Engineer: The target is a CsbD family protein from Chloroflexota, possibly just one domain of it. The site spans two helical regions and adjoining loops.

Target sequence: MADHSLRDRIQGDWKQLSGSVHHEWSKLTRDDVGQIKGNVEILAGKIQERYSVTEAEASKQIEQWISTFQAYKAKQTNSDPSSES

Starting antibody Fv, numbered sequentially along each chain: VH: DVQLQESGPSLVKPSQTLSLTCSVTGDSESDDDWSWIRKFPGNRLEYMGYVDLDGDADYNPSLKSRISITRDTSKNQYYLDLNSVTTEDTATYYCANGKGEYWGQGTLVTVSA VL: DIVLTQSPATLSVTPGNSVSLSCRASQSVDFALHWYQQKSHESPRLLIKYIDPRESGIPSRFRGRGRGTRFRLSINSVETEDFGMYFCQQFADDEETFGGGTKLEIK

Structure prediction before any mutation:
């Protein structure tokens, strides 16, 4: 899927994702996390700053993290259509 | 390799303050946020709180009135102060990094008259 | 307040058999759920993060899954080294809480 699709997914799902940012990137401070507000470019910038990594590496980590969330969401969706419960 | 070591008294009297130190040594991942967790008799774990890289802390609301978590980054040391302890605070106390990847060995603190 | 309820409290199993440990959340934790193992006289060890993925070095016999507020840790063909305590942890809200634990012991 296109990379801009992942950017839109982060912003749309930010409420669900923001709680795990601290646990995925524990060098991000509370102020860092509060500034992201679903903006993937800000998240990448904070990762680059706190971990002294390249933009490419920060983006790779973000994509891996989002892929884990999307795999979880896909499993929830596939289960729901077969059962109203 | 990152190593965490808790230190402090093993016996504290009721109403006193429990003060523990977490000393972190090892590679660059020691530059992290640091959490305190305790394990009660009966094996229940309780997350107590953490301190971030800027020295800002966040605490379990049940402890907020009597807990303080601080850091001295120049020493790679992280501190837990728990005020007004009772026998119900008897537990093994652990420090850990924010991801939960590295944990100290734990230190048993007994609160007894 | 998000409460995690683990069951059973104790699970006795003969090595070689498979088990499933339950963790139920009082409200949604989305994917923000970890599993830890703690063996006797050791510190907790992170096994599974975000419900499903295993941490590096964790044997494939450990599998996490979850839907809604119900999560499970499966251990296929339990080995003697697997006995100990297992905890789920949530971090979907500011409180970050652990379940009460399941003790896995030899039958």

Analyst: Every structure and outcome here reflects a prediction model's view of the interface, not a measurement.

Engineer: The first variant is heavy-chain Y50→N + light-chain F91→N. The tyrosine rests against target H22 and R30, the phenylalanine against target S20 and H23. How does it fare?

Analyst: It is inferior to the starting design by the score, and neither asparagine can be placed reliably. Small amides probably cannot replace the rings' packing, though either substitution could be responsible.

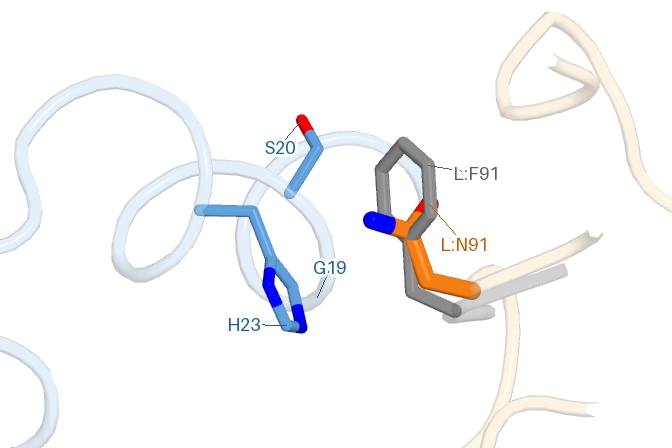
Light-chain F91→N near target S20 and H23, with the old side chain gray, the new one orange and target residues blue. Each close-up shows one of several predicted models, with close polar atoms joined by dashes; only those that persist from model to model count as bonds in the text.

Engineer: What about heavy-chain D52→E + light-chain I51→T? The aspartate touches target T29 and hydrogen-bonds to the R30 backbone, while the isoleucine meets target Y72.

Analyst: By the score, that pair is far inferior. The new geometry is uncertain. Threonine may offer target Y72 too little nonpolar surface, but its effect is not isolated.

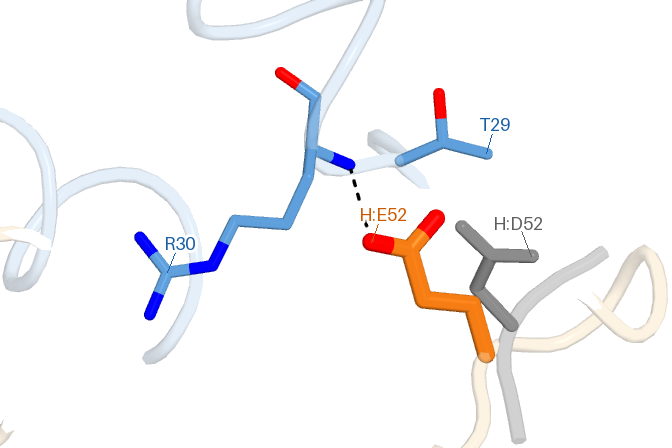
Heavy-chain D52→E beside target T29 and R30.

Engineer: Light-chain F31, in CDR-L1, nestles among target L17, S20, W65, T68, F69 and Y72. What does F31→R do?

Analyst: The variant is far inferior, with no dependable binding arrangement predicted. A charged group likely suits this largely hydrophobic patch poorly.

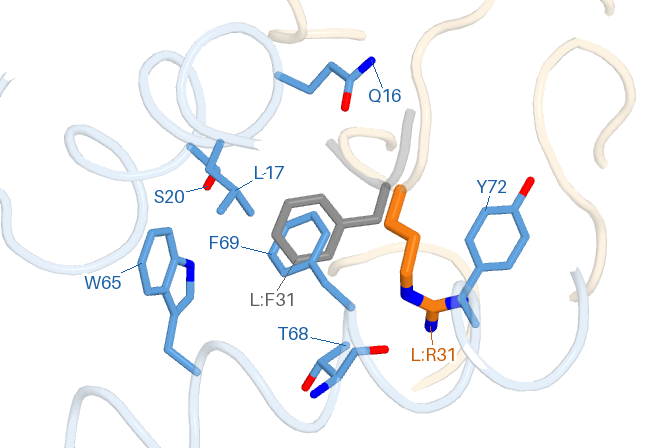
Light-chain F31→R among target L17, W65, F69 and Y72.

Engineer: Take heavy-chain D32→N + K99→S. D32 hydrogen-bonds to target S26, and K99, in CDR-H3, only grazes target H23, E24 and S26.

Analyst: The score marks it inferior. Both substitutions remove a charge, but with the new contacts unresolved, the cause stays open.

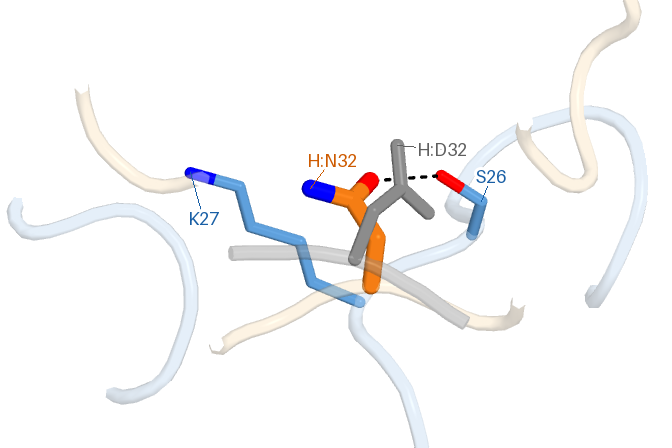
Heavy-chain D32→N beside target S26 and K27.

Engineer: Suppose the ring lying against target W65 and its neighbors becomes methionine, light-chain F31→M?

Analyst: That is inferior by the score, and its placement is unclear. Methionine is hydrophobic, but a flexible chain presumably matches the target's aromatics less well than a flat ring.

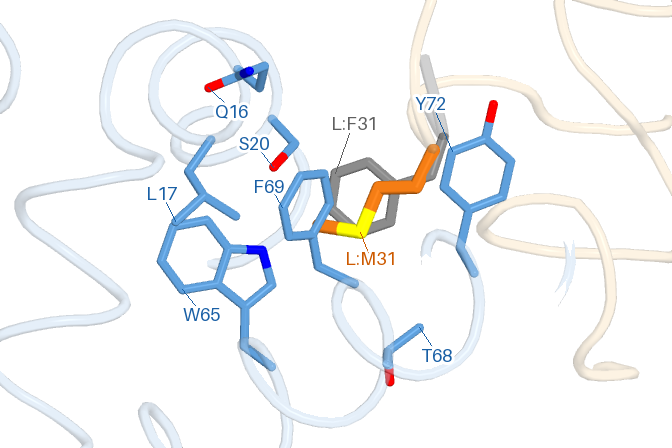
Light-chain F31→M among target L17, W65, F69 and Y72.

Engineer: And light-chain F31→V, at that same patch?

Analyst: Valine comes out far inferior, without a trustworthy pose. It is probably too short to fill the space. Together, the three replacements suggest that size and aromatic shape matter alongside hydrophobicity.

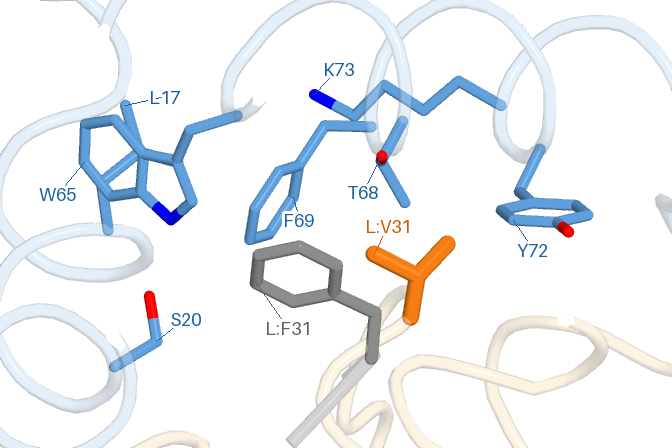
Light-chain F31→V among target L17, W65, F69 and Y72.

Engineer: Light-chain Y50, in CDR-L2, contacts target S20, E24, W65 and T68, with a hydrogen bond to E24. How does Y50→R compare?

Analyst: It is inferior by the score, so the starting design remains the incumbent. Arginine could in principle pair with target E24, but no reliable arrangement emerges. Its charge may sit badly beside target W65 and T68.

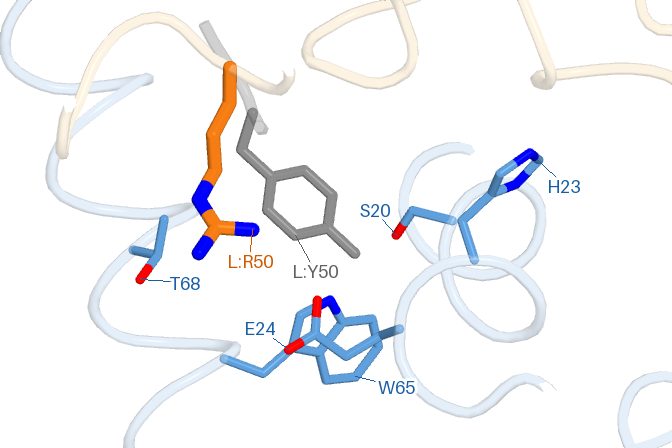
Light-chain Y50→R near target E24, W65 and T68.

Engineer: Heavy-chain L53, in CDR-H2, leans on target K27. What happens with L53→P?

Analyst: This variant is superior by the score and becomes the incumbent. Proline touches both target K27 and T29. Heavy-chain D32 adds packing against target S26, and heavy-chain K99 forms a salt bridge with target E24. Proline's rigidity may hold CDR-H2 in a shape that fits the target loop.

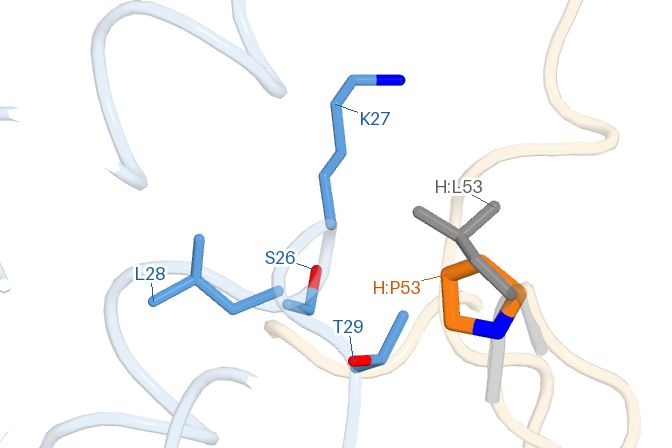
Heavy-chain L53→P beside target K27 and T29.

Engineer: On that background, consider heavy-chain E29→I + D52→E + D58→L. E29 has a salt bridge to target K27, D52 contacts target R30 and bonds to its backbone, and D58 just brushes R30.

Analyst: The score is about level, so none is kept. The isoleucine has no lasting contact, the leucine meets target R30, and the glutamate adds target T29 and a salt bridge to R30. Heavy-chain D31 and D32 pair with target K27, while heavy-chain D33 and D54 lose contacts. Gains and losses may cancel.

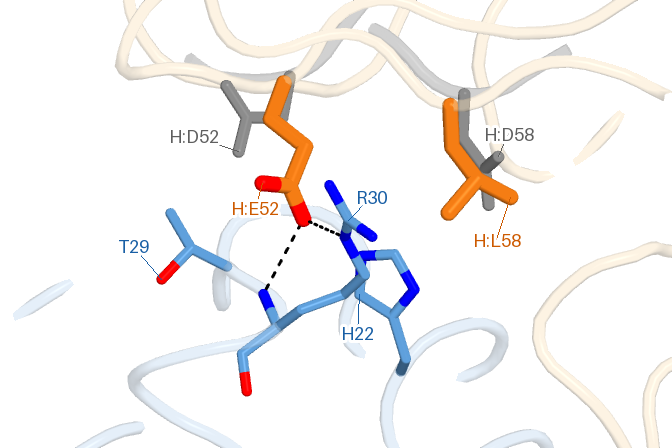
Heavy-chain D52→E + D58→L near target H22, T29 and R30.

Engineer: Heavy-chain D33, in CDR-H1, touches target H22 and S26, hydrogen-bonding to the first and, backbone to backbone, to the second. What of D33→Y?

Analyst: It roughly ties with the incumbent, which stays. Tyrosine extends to target L28, T29 and R30, bonding to the L28 and R30 backbones. However, heavy-chain Y50 loses its packing on target H22 and heavy-chain K99 its salt bridge, possibly offsetting the wider reach.

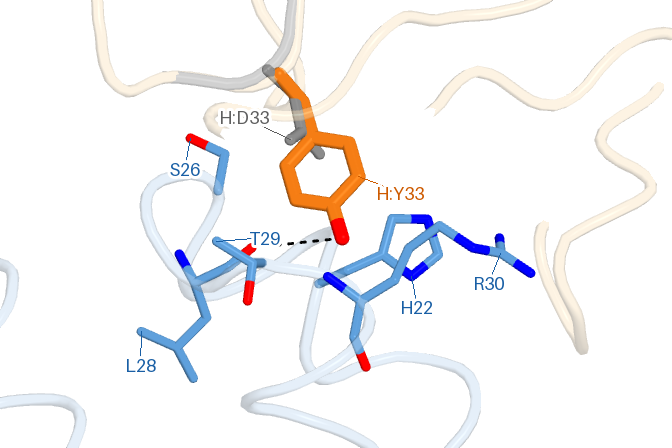
Heavy-chain D33→Y near target H22, S26, L28 and R30.

Engineer: Heavy-chain D32 lies against target S26 and hydrogen-bonds to it. How does D32→E do?

Analyst: By the score it is superior, and it joins heavy-chain P53 in the incumbent. Glutamate keeps both interactions and also reaches target K27, although the salt bridge from heavy-chain K99 to target E24 disappears. The extra methylene plausibly improves reach while preserving a negative charge near that target lysine.

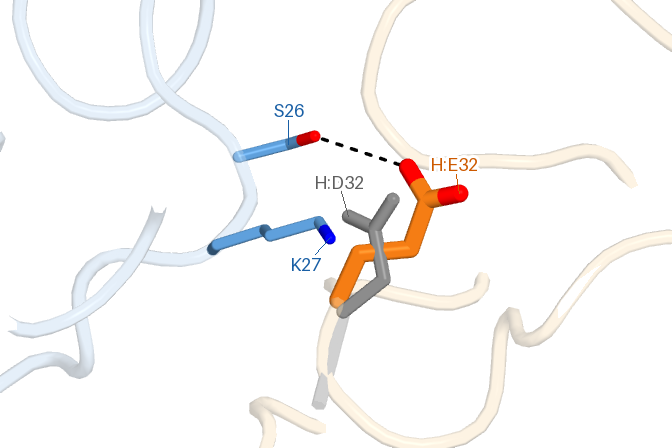
Heavy-chain D32→E beside target S26 and K27.

Engineer: With that glutamate next door, heavy-chain D33 still bonds to target H22 and the S26 backbone. What does D33→Y give now?

Analyst: The score is essentially unchanged, and aspartate stays. The ring again spreads across target H22, S26, L28, T29 and R30. The contacts do not explain why this brings no advantage.

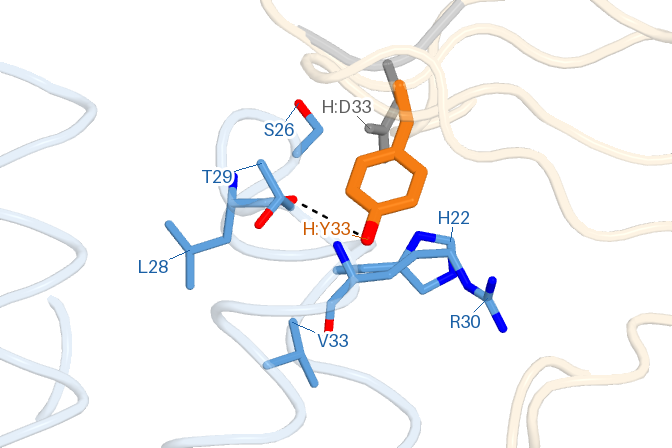
Heavy-chain D33→Y near target H22, S26, R30 and V33.

Engineer: Consider heavy-chain D33→Y + light-chain P53→I + light-chain F91→I. The aspartate has those same bonds, the proline skims target T68, and the phenylalanine, in CDR-L3, covers target S20 and H23.

Analyst: The combination is superior by the score, and all three carry forward. Light-chain I53 settles against target T68, and light-chain I91 retains the phenylalanine's partners. The tyrosine now sits on target H22, H23 and S26, hydrogen-bonding to H23, while heavy-chain K99 bonds to the target E24 backbone. The smaller light-chain I91 may leave room for the tyrosine, but no single substitution can take the credit.

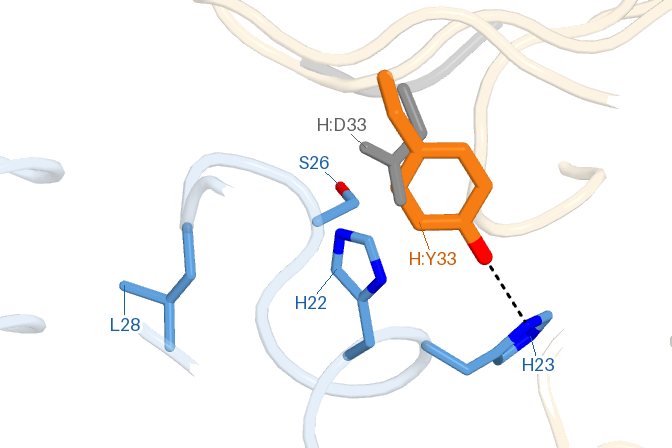
Heavy-chain D33→Y near target H22, H23 and S26.

Engineer: Light-chain Y50 now touches target E24 and T68, still hydrogen-bonding to E24. Where does Y50→L land?

Analyst: About even by the score, so tyrosine remains. Leucine scarcely reaches target T68, and light-chain I53 loses its contact there. A new salt bridge from heavy-chain D56 to target R30 may compensate. This position seems to tolerate leucine better than arginine, though the backgrounds differ.

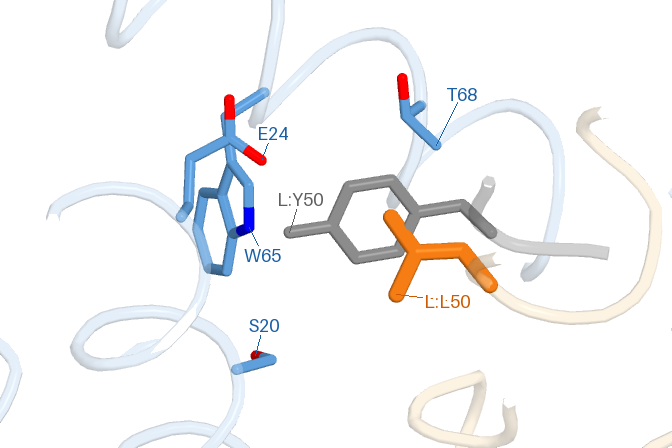
Light-chain Y50→L near target E24, W65 and T68.

Engineer: How about heavy-chain D52→Q + D58→Y? D52 meets target T29 and bonds to the R30 backbone, while D58 lies against target R30 in a salt bridge.

Analyst: The pair proves superior by the score and is kept. Glutamine preserves the aspartate's contacts and adds packing against target R30, which the tyrosine hardly touches. The salt bridge goes, as do the contacts of heavy-chain P53. A longer, neutral side chain may fit the target loop better, but the contacts do not clearly explain the gain, and neither substitution is isolated.

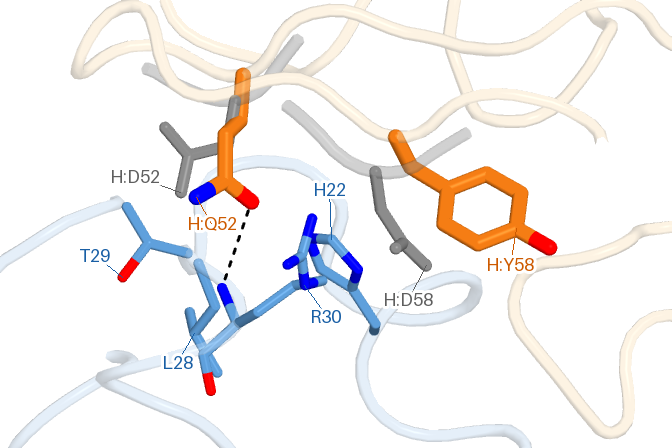
Heavy-chain D52→Q + D58→Y near target T29 and R30.

Engineer: Which design is best overall?

Analyst: This incumbent, which is far superior to the start by the score and has a confidently predicted interface. It carries heavy-chain D32→E + D33→Y + D52→Q + L53→P + D58→Y and light-chain P53→I + F91→I.

Final sequence: VH: DVQLQESGPSLVKPSQTLSLTCSVTGDSESDEYWSWIRKFPGNRLEYMGYVQPDGDAYYNPSLKSRISITRDTSKNQYYLDLNSVTTEDTATYYCANGKGEYWGQGTLVTVSA VL: DIVLTQSPATLSVTPGNSVSLSCRASQSVDFALHWYQQKSHESPRLLIKYIDIRESGIPSRFRGRGRGTRFRLSINSVETEDFGMYFCQQIADDEETFGGGTKLEIK

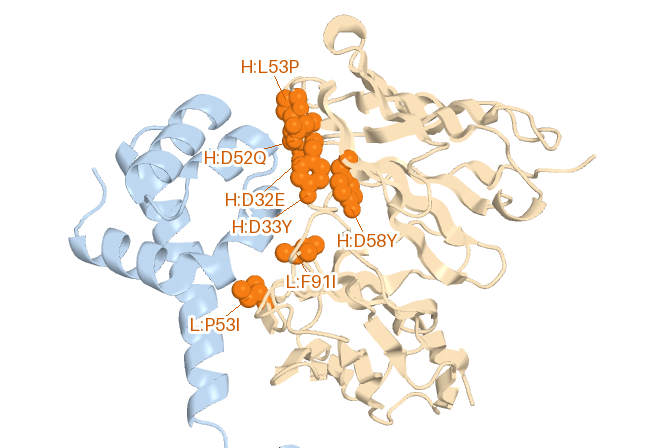
The final complex, with the target pale blue, the binder pale orange and side chains that differ from the start as orange spheres.

Engineer: What does this target want from a binder?

Analyst: Most clearly, the predictions favor phenylalanine at light-chain 31, against target L17, W65, T68, F69 and Y72. Around it, the preferred design puts light-chain isoleucines 51, 53 and 91 on target Y72, T68 and H23 respectively, and light-chain D52 opposite target K75. Light-chain 50 accepts tyrosine or leucine.

Along target H22 to R30, they favor glutamate at heavy-chain 32 and proline at heavy-chain 53, each supported alone. Heavy-chain Y33 is favored only alongside light-chain I53 and I91, and heavy-chain Q52 and Y58 are supported as a pair.

They argue against replacing the ring at light-chain 31 or putting arginine at light-chain 50. They also disfavor three paired changes: asparagines at heavy-chain 50 and light-chain 91, neutralizing heavy-chain 32 and 99, and heavy-chain E52 with light-chain T51. Extra contacts alone do not ensure better predicted binding.